A binder for this site on a bacterial CASTOR ACT domain-containing protein had to meet a mixed surface, where aromatic and aliphatic side chains lay among charged groups and the polar backbone of a β-sheet. Covering such a surface shelters its hydrocarbon from water, but also strips water from polar groups that then need new partners.

Target sequence: MEPVLLQAEYAFVVVDEAVFSTLPLHQIKGFFREKEGITVIIEQQHATALGLMYEGNYRCLTLNVHSSLEAVGLTAAFSNALGDKNISANVVAGYYHDHIFVPSRDAENALKCLEALALSHQEQ

Starting sequence of the 67-residue minibinder: SQAERLKRFREKAPELAEEIRRLIERSGRYTVLEIREQVAGNNFSLAVLVEDKSGKEPDMQLFVAVN

Structure prediction before any mutation:
């Protein structure tokens, strides 16, 4: 299994239902309901073009292979390893791949962390 | 425990699925074709298959994270 750092920068944007229903869904990666509104995951350039306000920026690490049992244990280990390094991580389970969003400033360190863990998992 | 979280997720999933359908279909442009539960370790989500009724875009899949 090999983590891949996507080139795009992502934003997490909180919108209300009225704004959400105006968004072109093919430009969002996902969303979730919170008490404060709907958090939408979208490429930063699209958020800017749509006039959406956001804080910070994120990069996405995609796990290249999603095996049922190994992916379950490995994703949990990845999340724990990033936490141990004080890297904030948002994990989104996709149909084929898991995705991990980290602050852009931590993206290279997160990639190194996950690559090292993936190699350690293979050697066992 | 993960078993307890999975149980809570599955109990709430039908209500969440209805909310997701309402949100996506509110504009009149999109139709939700299917909603599937996804479980990967401690991460629970709904994978949502959406049709663009305008025909301008192919069917798309969105992820709705829960927790």
């Amino acid at each position: 299994m090999e983590p891949v750092l996507l080139q795009a920068e992502y934003a997490f944007v909180v919108v209300d239902e009225a704004v959400f229903s105006t968004l072109p869904l093919h430009q969002i990666k996902g969303f979730f309901r919170e008490k404060e509104g709907i958090t939408v995951i979208i490429e930063q350039q699209h958020a800017t073009a749509l006039g959406l306000m956001y804080e910070g920026n994120y990069r996405c690490l995609t796990l290249n292979v999603h095996s049922s049992l190994e992916a379950v244990g490995l994703t949990a280990a990845f999340s724990n390893a990033l936490g141990d390094k004080n890297i904030s991580a948002n994990v989104v389970a996709g149909y084929y791949h898991d995705h991990i969003f980290v602050p852009s400033r931590d993206a290279e360190n997160a990639l190194k962390c996950l690559e090292a863990l993936a190699l350690s998992h293979q050697e066992q | 425990s993960q078993a307890e979280r999975l149980k809570r997720f599955r109990e709430k999933a039908p209500e969440l699925a209805e909310e997701i359908r309402r949100l996506i279909e509110r504009s009149g442009r999109y139709t939700v074709l299917e909603i599937r539960e996804q479980v990967a370790g401690n991460n629970f989500s709904l994978a949502v298959l959406v049709e663009d009724k305008s025909g301008k875009e192919p069917d798309m899949q969105l992820f709705v994270a829960v927790n």

All structures, and all judgments of whether binding rose, fell or held, were computed rather than measured. Each variant was built on and compared with the baseline, the best design up to that point.

The first variant combined L23F, Y30L and N43H. Binder L23, in the first helix, had touched target E17, F20 and I38; Y30 had lain against target L25 and hydrogen-bonded to its backbone; and N43 had met target V91. With these mutations, the binder was expected to bind less tightly. No reliable pose emerged, and the loss could not be assigned to any one change.

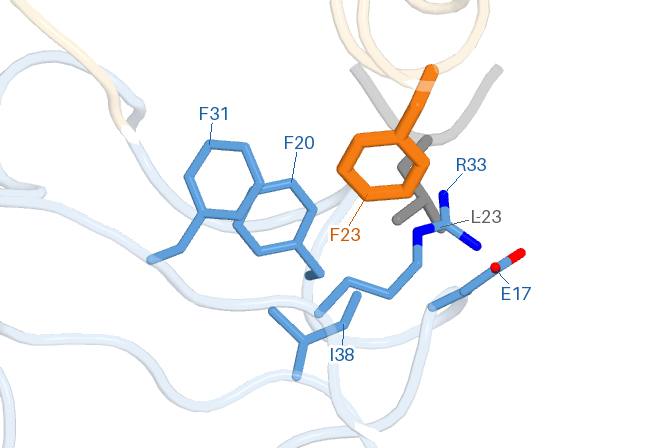
L23F near target E17, F20 and I38, with the old side chain gray, the new one orange and target residues blue. The close-ups each come from a single predicted structure, whose polar contacts are dashed; the text counts only contacts that most of the models share.

S27A removed the hydroxyl from a loop serine that rested on target S21. The predicted effect was a probable impairment. The alanine could not be placed with confidence, but the hydroxyl may have suited its polar neighbor or steadied the loop.

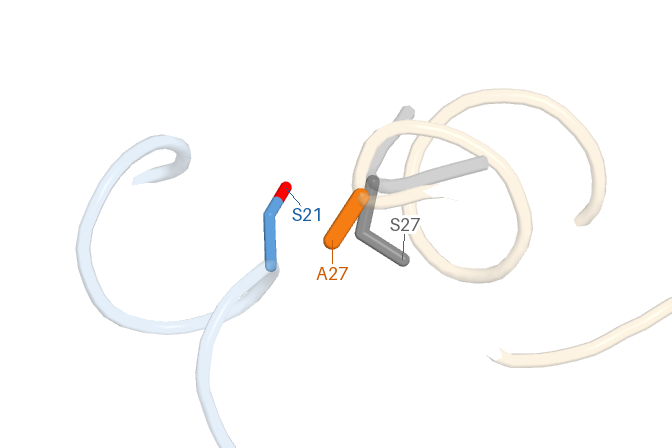
S27A beside target S21.

E19Q, N43Y and A65W were tried together. Binder E19 had formed a salt bridge with target R33 near the like-charged E17, N43 had touched target V91, and A65 had paired with the backbone of target F31 while touching F32. Binding held steady, per the model, and the baseline was kept. Q19 only grazed target R33, Y43 still met V91, and W65 added target V92 to the alanine's contacts. Gains and losses may have cancelled.

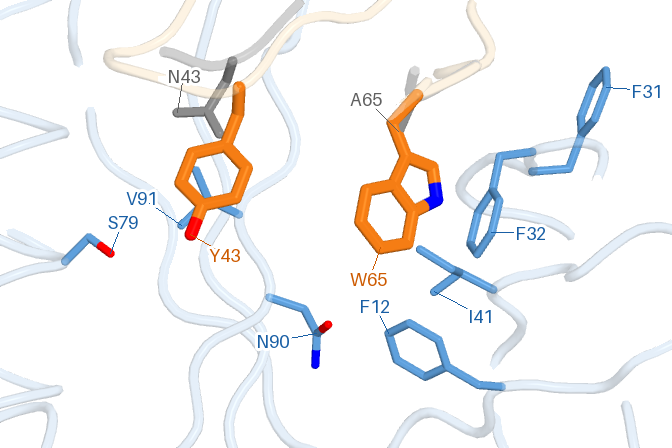
A65W and N43Y with target F31, F32 and V91.

Y30L, R36F and F63S altered the binder's sheet, where Y30 had engaged target L25, R36 had hydrogen-bonded to target Y95, and F63 had touched target V92 while pairing with the F31 backbone. The modelled complex suggested that the set loosened binding. Its geometry was uncertain, though losing either original aromatic ring or the arginine's hydrogen bond could have contributed.

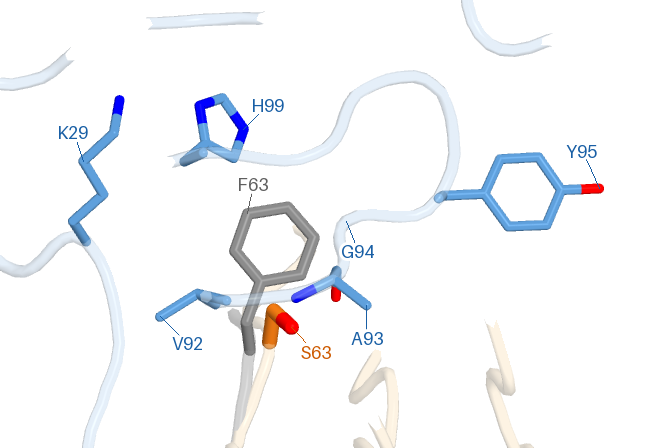
F63S, laid onto the earlier design's pose, near target K29, V92 and H99.

I24T changed a helix residue that lay against target L25 and F31. For this variant, the predicted strength of binding shrank. No dependable contacts could be read, but the shorter, polar threonine was probably a poor match for two hydrophobic partners.

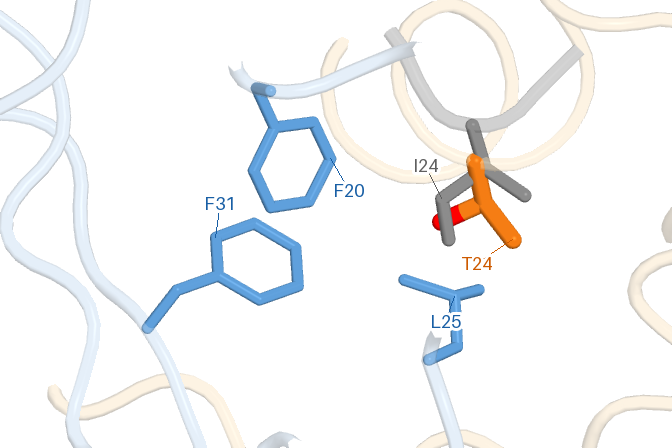
I24T with target F20, L25 and F31.

N43Y, now alone, replaced the second-strand asparagine next to target V91. Our model suggested that it did not affect recognition, and it was not retained. Tyrosine met the same valine, so the ring apparently found little extra to hold.

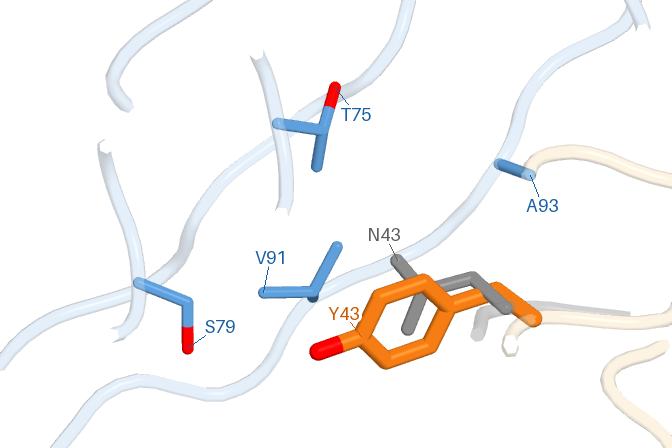
N43Y near target S79 and V91.

F63L, V64I and A65S covered a stretch of the third strand that touched target V92, F31 and F32, respectively, with both outer residues bonded to the F31 backbone. With these mutations, the binder was expected to bind less tightly. The pose was unresolved; altered side-chain fit may have unsettled the strand pairing.

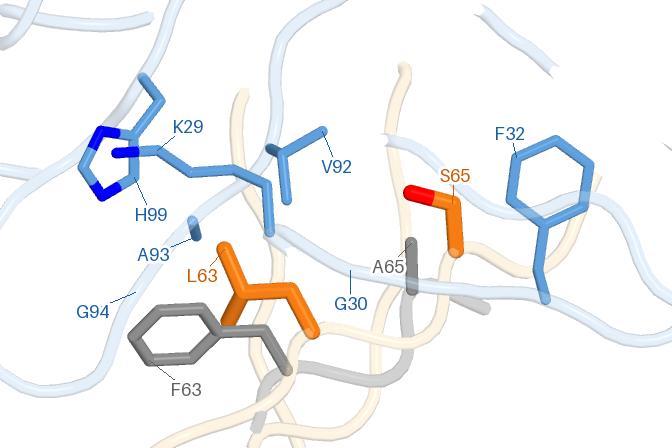
F63L and A65S near target G30, F32 and V92.

L23H, N43S and A65E replaced the leucine facing target E17, F20 and I38, the asparagine on target V91 and the alanine on target F32. The computed verdict was a probable impairment. No trustworthy complex was obtained, though polar or charged groups at two nonpolar contacts offered a plausible cause.

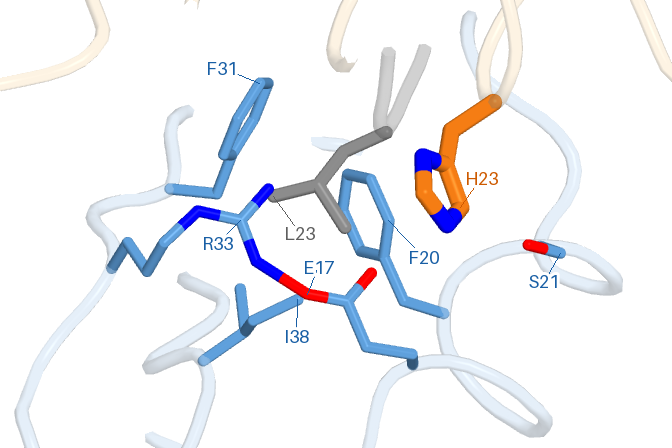
L23H among target E17, F20, F31 and I38.

N43F was tried at the position beside target V91. Binding held steady, per the model, leaving the baseline unchanged. Phenylalanine reached target S79 as well as V91 but, like tyrosine, seemed to be merely tolerated.

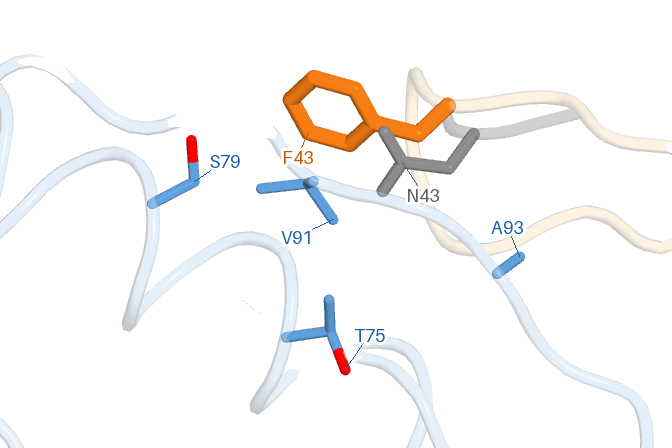
N43F with target T75, S79 and V91.

L23M exchanged the branched leucine on target E17, F20 and I38 for an unbranched side chain. Modelling suggested that this loosened binding relative to the baseline. Methionine's contacts remained uncertain, but since it is also hydrophobic, leucine's shape or lower flexibility probably mattered.

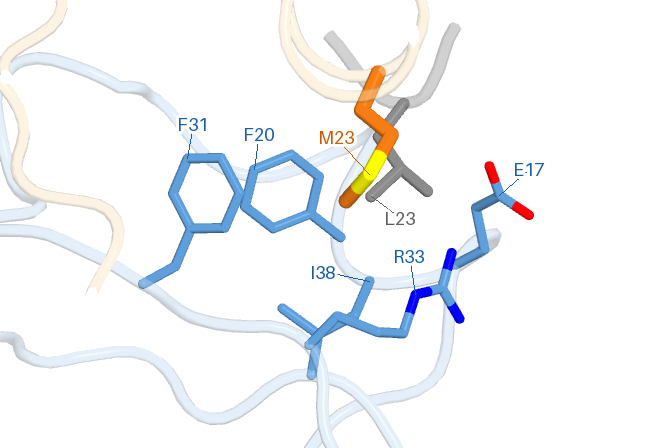
L23M near target E17, F20 and I38.

A47G removed a methyl group from a second-strand residue with no lasting target contact. For this variant, the predicted strength of binding grew, and it became the baseline. Glycine made no steady contact either, but binder Q38 gained hydrogen bonds to the backbone of target A93 and Y95, while binder I20 left target F31. The benefit was presumably indirect, perhaps from the sheet settling differently.

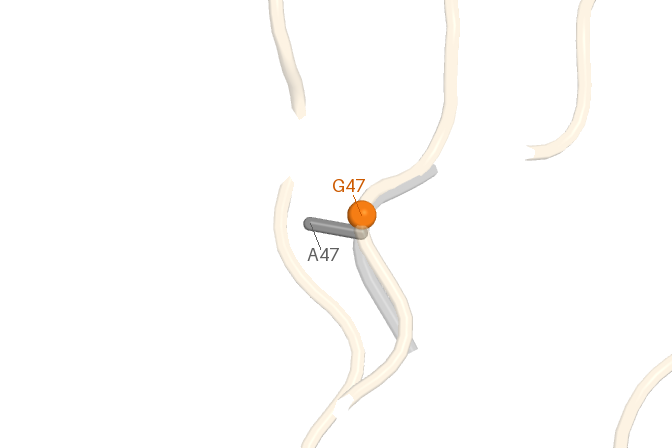
A47G, with no target residue close enough to be drawn.

M60F placed an aromatic ring in the third strand, where methionine had touched target L25 and H26. Our model suggested that it greatly enhanced recognition, and it was carried forward. F60 kept both partners, binder L62 shifted from target L25 to F31, and binder F63 gained a backbone hydrogen bond with target K29. The more rigid side chain may have seated the strand so that its pairing could extend.

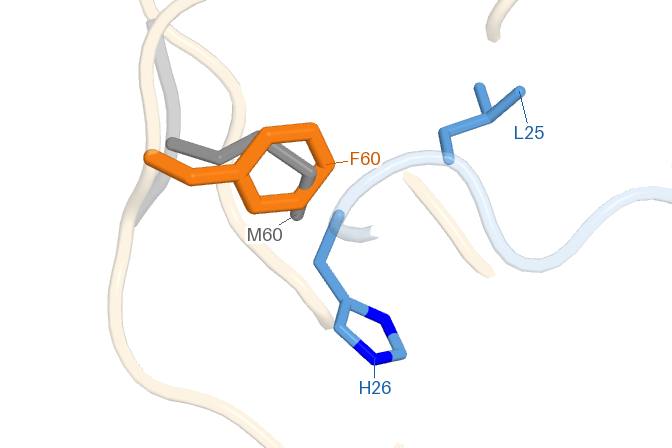
M60F beside target L25 and H26.

A65P replaced the alanine that paired with the backbone of target F31 and touched F32. With proline, the binder was expected to bind just as tightly, so the baseline stood. Having no amide hydrogen, P65 lost the backbone bond, but it kept target F32 and added V92, which may have compensated.

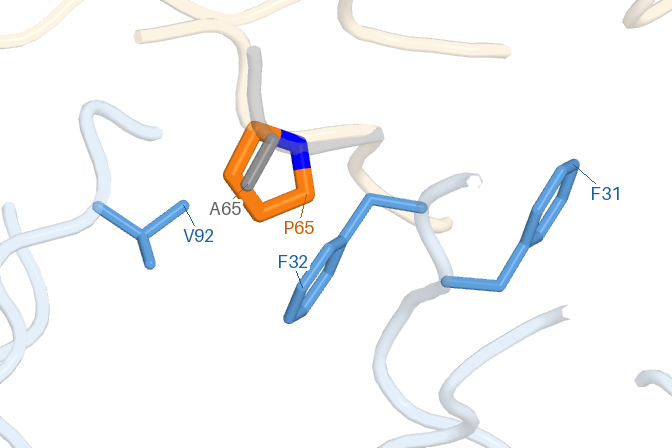
A65P with target F31, F32 and V92.

R22L, Y30I and R36L put aliphatic side chains in place of a salt bridge to target E17, a ring hydrogen-bonded to the backbone of target L25, and an arginine lying on target Y95. The prediction was a probable impairment, and a large one. No pose could be trusted. Every variant that replaced Y30 had fared worse, which hinted at a role for it, although none isolated it.

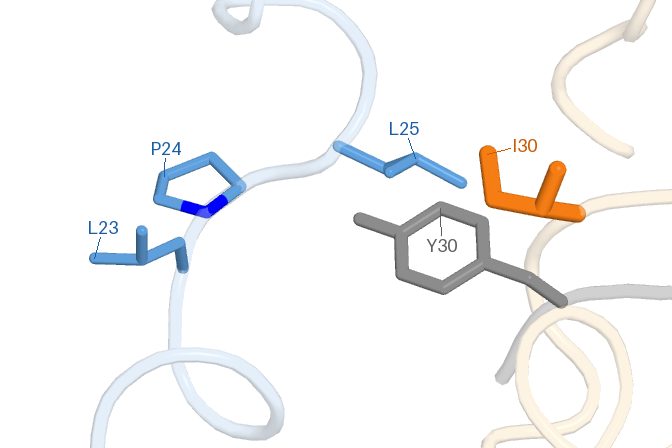
Y30I near the target's L23, P24 and L25.

L33E, E57L and F60M were tried together. Binder L33 had no persistent target contact, E57 had touched target H26, and F60 had covered target L25 and H26. Binding dropped sharply, per the model, and the new contacts were indeterminate. Undoing M60F probably contributed, given its earlier effect alone, but the other mutations may have added to the loss.

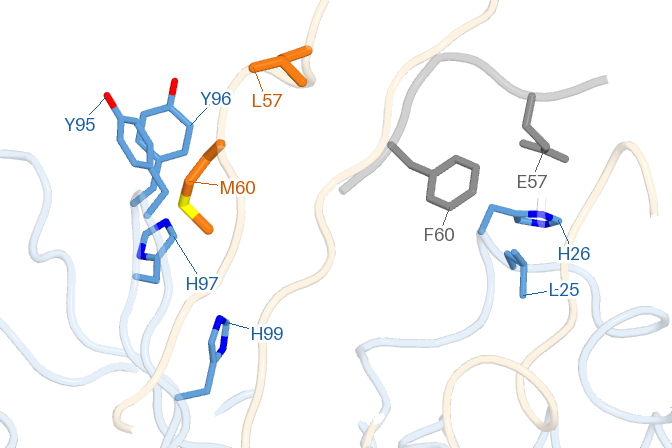
F60M and E57L, laid onto the earlier design's pose, near target L25, H26 and Y96.

Q38R, Q61P and A65P involved the first and third strands. Binder Q38 had lain along target A93, G94 and Y95 with hydrogen bonds to that backbone, Q61 had lacked a stable partner, and A65 had engaged target F31 and F32. The modelled complex suggested tighter binding, and all three entered the baseline. R38 formed a salt bridge with target D98 and hydrogen-bonded to target S67 and the backbone of G94 and Y95. P61 met target Y96, P65 met target F32 and V92, and binder E34 gained a hydrogen bond to target Y95. Arginine's reach and charge plausibly suited this acidic, carbonyl-rich patch. A65P alone had been neutral, but the shares of R38 and P61 were not separated.

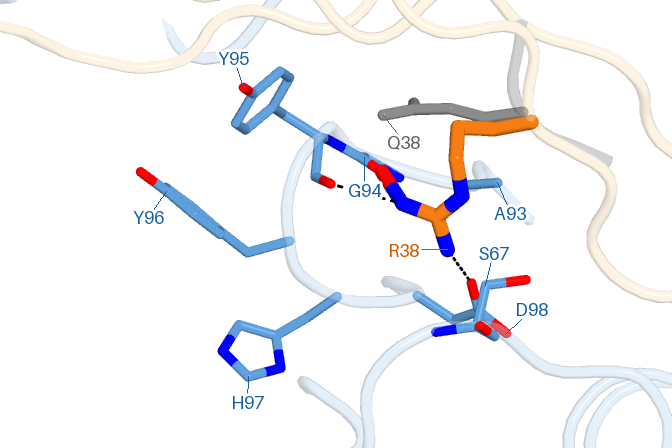
Q38R with target S67, G94, Y95 and D98.

R22E reversed the charge of a helix residue that formed a salt bridge with target E17 but lay close to the like-charged target R33. For this variant, the predicted strength of binding persisted, and the baseline was kept. E22 made no sustained contact, and binder R26 no longer rested on target E17 and S21. Relief from repulsion may have offset the lost attraction.

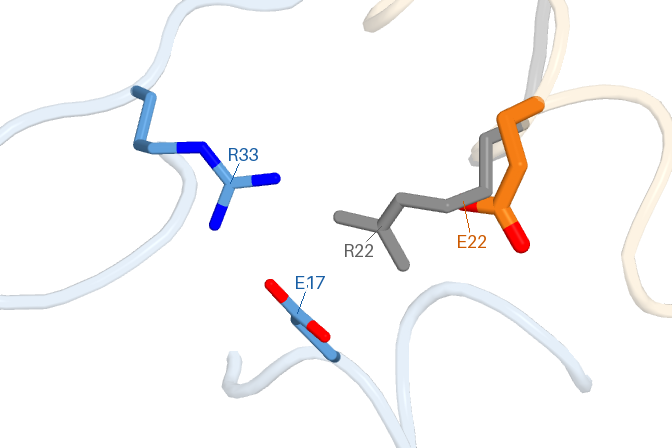
R22E near target E17 and R33.

The best design overall carried Q38R, A47G, M60F, Q61P and A65P. It was predicted to bind far better than the start, through a confidently modelled interface.

Final sequence: SQAERLKRFREKAPELAEEIRRLIERSGRYTVLEIRERVAGNNFSLGVLVEDKSGKEPDFPLFVPVN

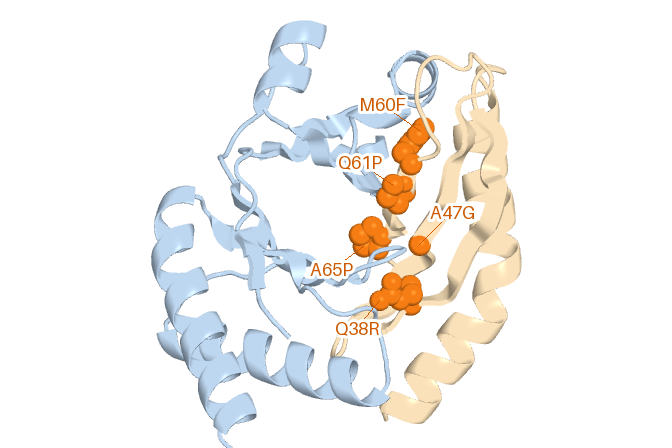
The final complex, with the target pale blue, the binder pale orange and side chains that differ from the start as orange spheres.

The predictions favored a binder whose third strand paired with the backbone of target K29 and F31, with phenylalanine at position 60 against target L25 and H26. Binder L62, F63 and V64 supplied hydrophobic cover along that strand, the F63 ring lying among target I41, V92, H99 and F101. In the helix, branched aliphatic residues at 23 and 24 suited the patch around target F20, L25, F31 and I38, and serine was preferred to alanine at loop position 27. Glycine was favored at 47, apparently indirectly. Arginine at 38, facing target D98, was favored together with prolines at 61 and 65, and tyrosine at 30 appeared worth keeping, though both conclusions rested on combined mutations.

Aromatic rings at binder position 43 and charge reversal at 22 brought no predicted gain. The predictions argued against methionine at 23 or 60 and threonine at 24 and, less certainly, against removing the rings at 30 and 63 or placing polar side chains at 65.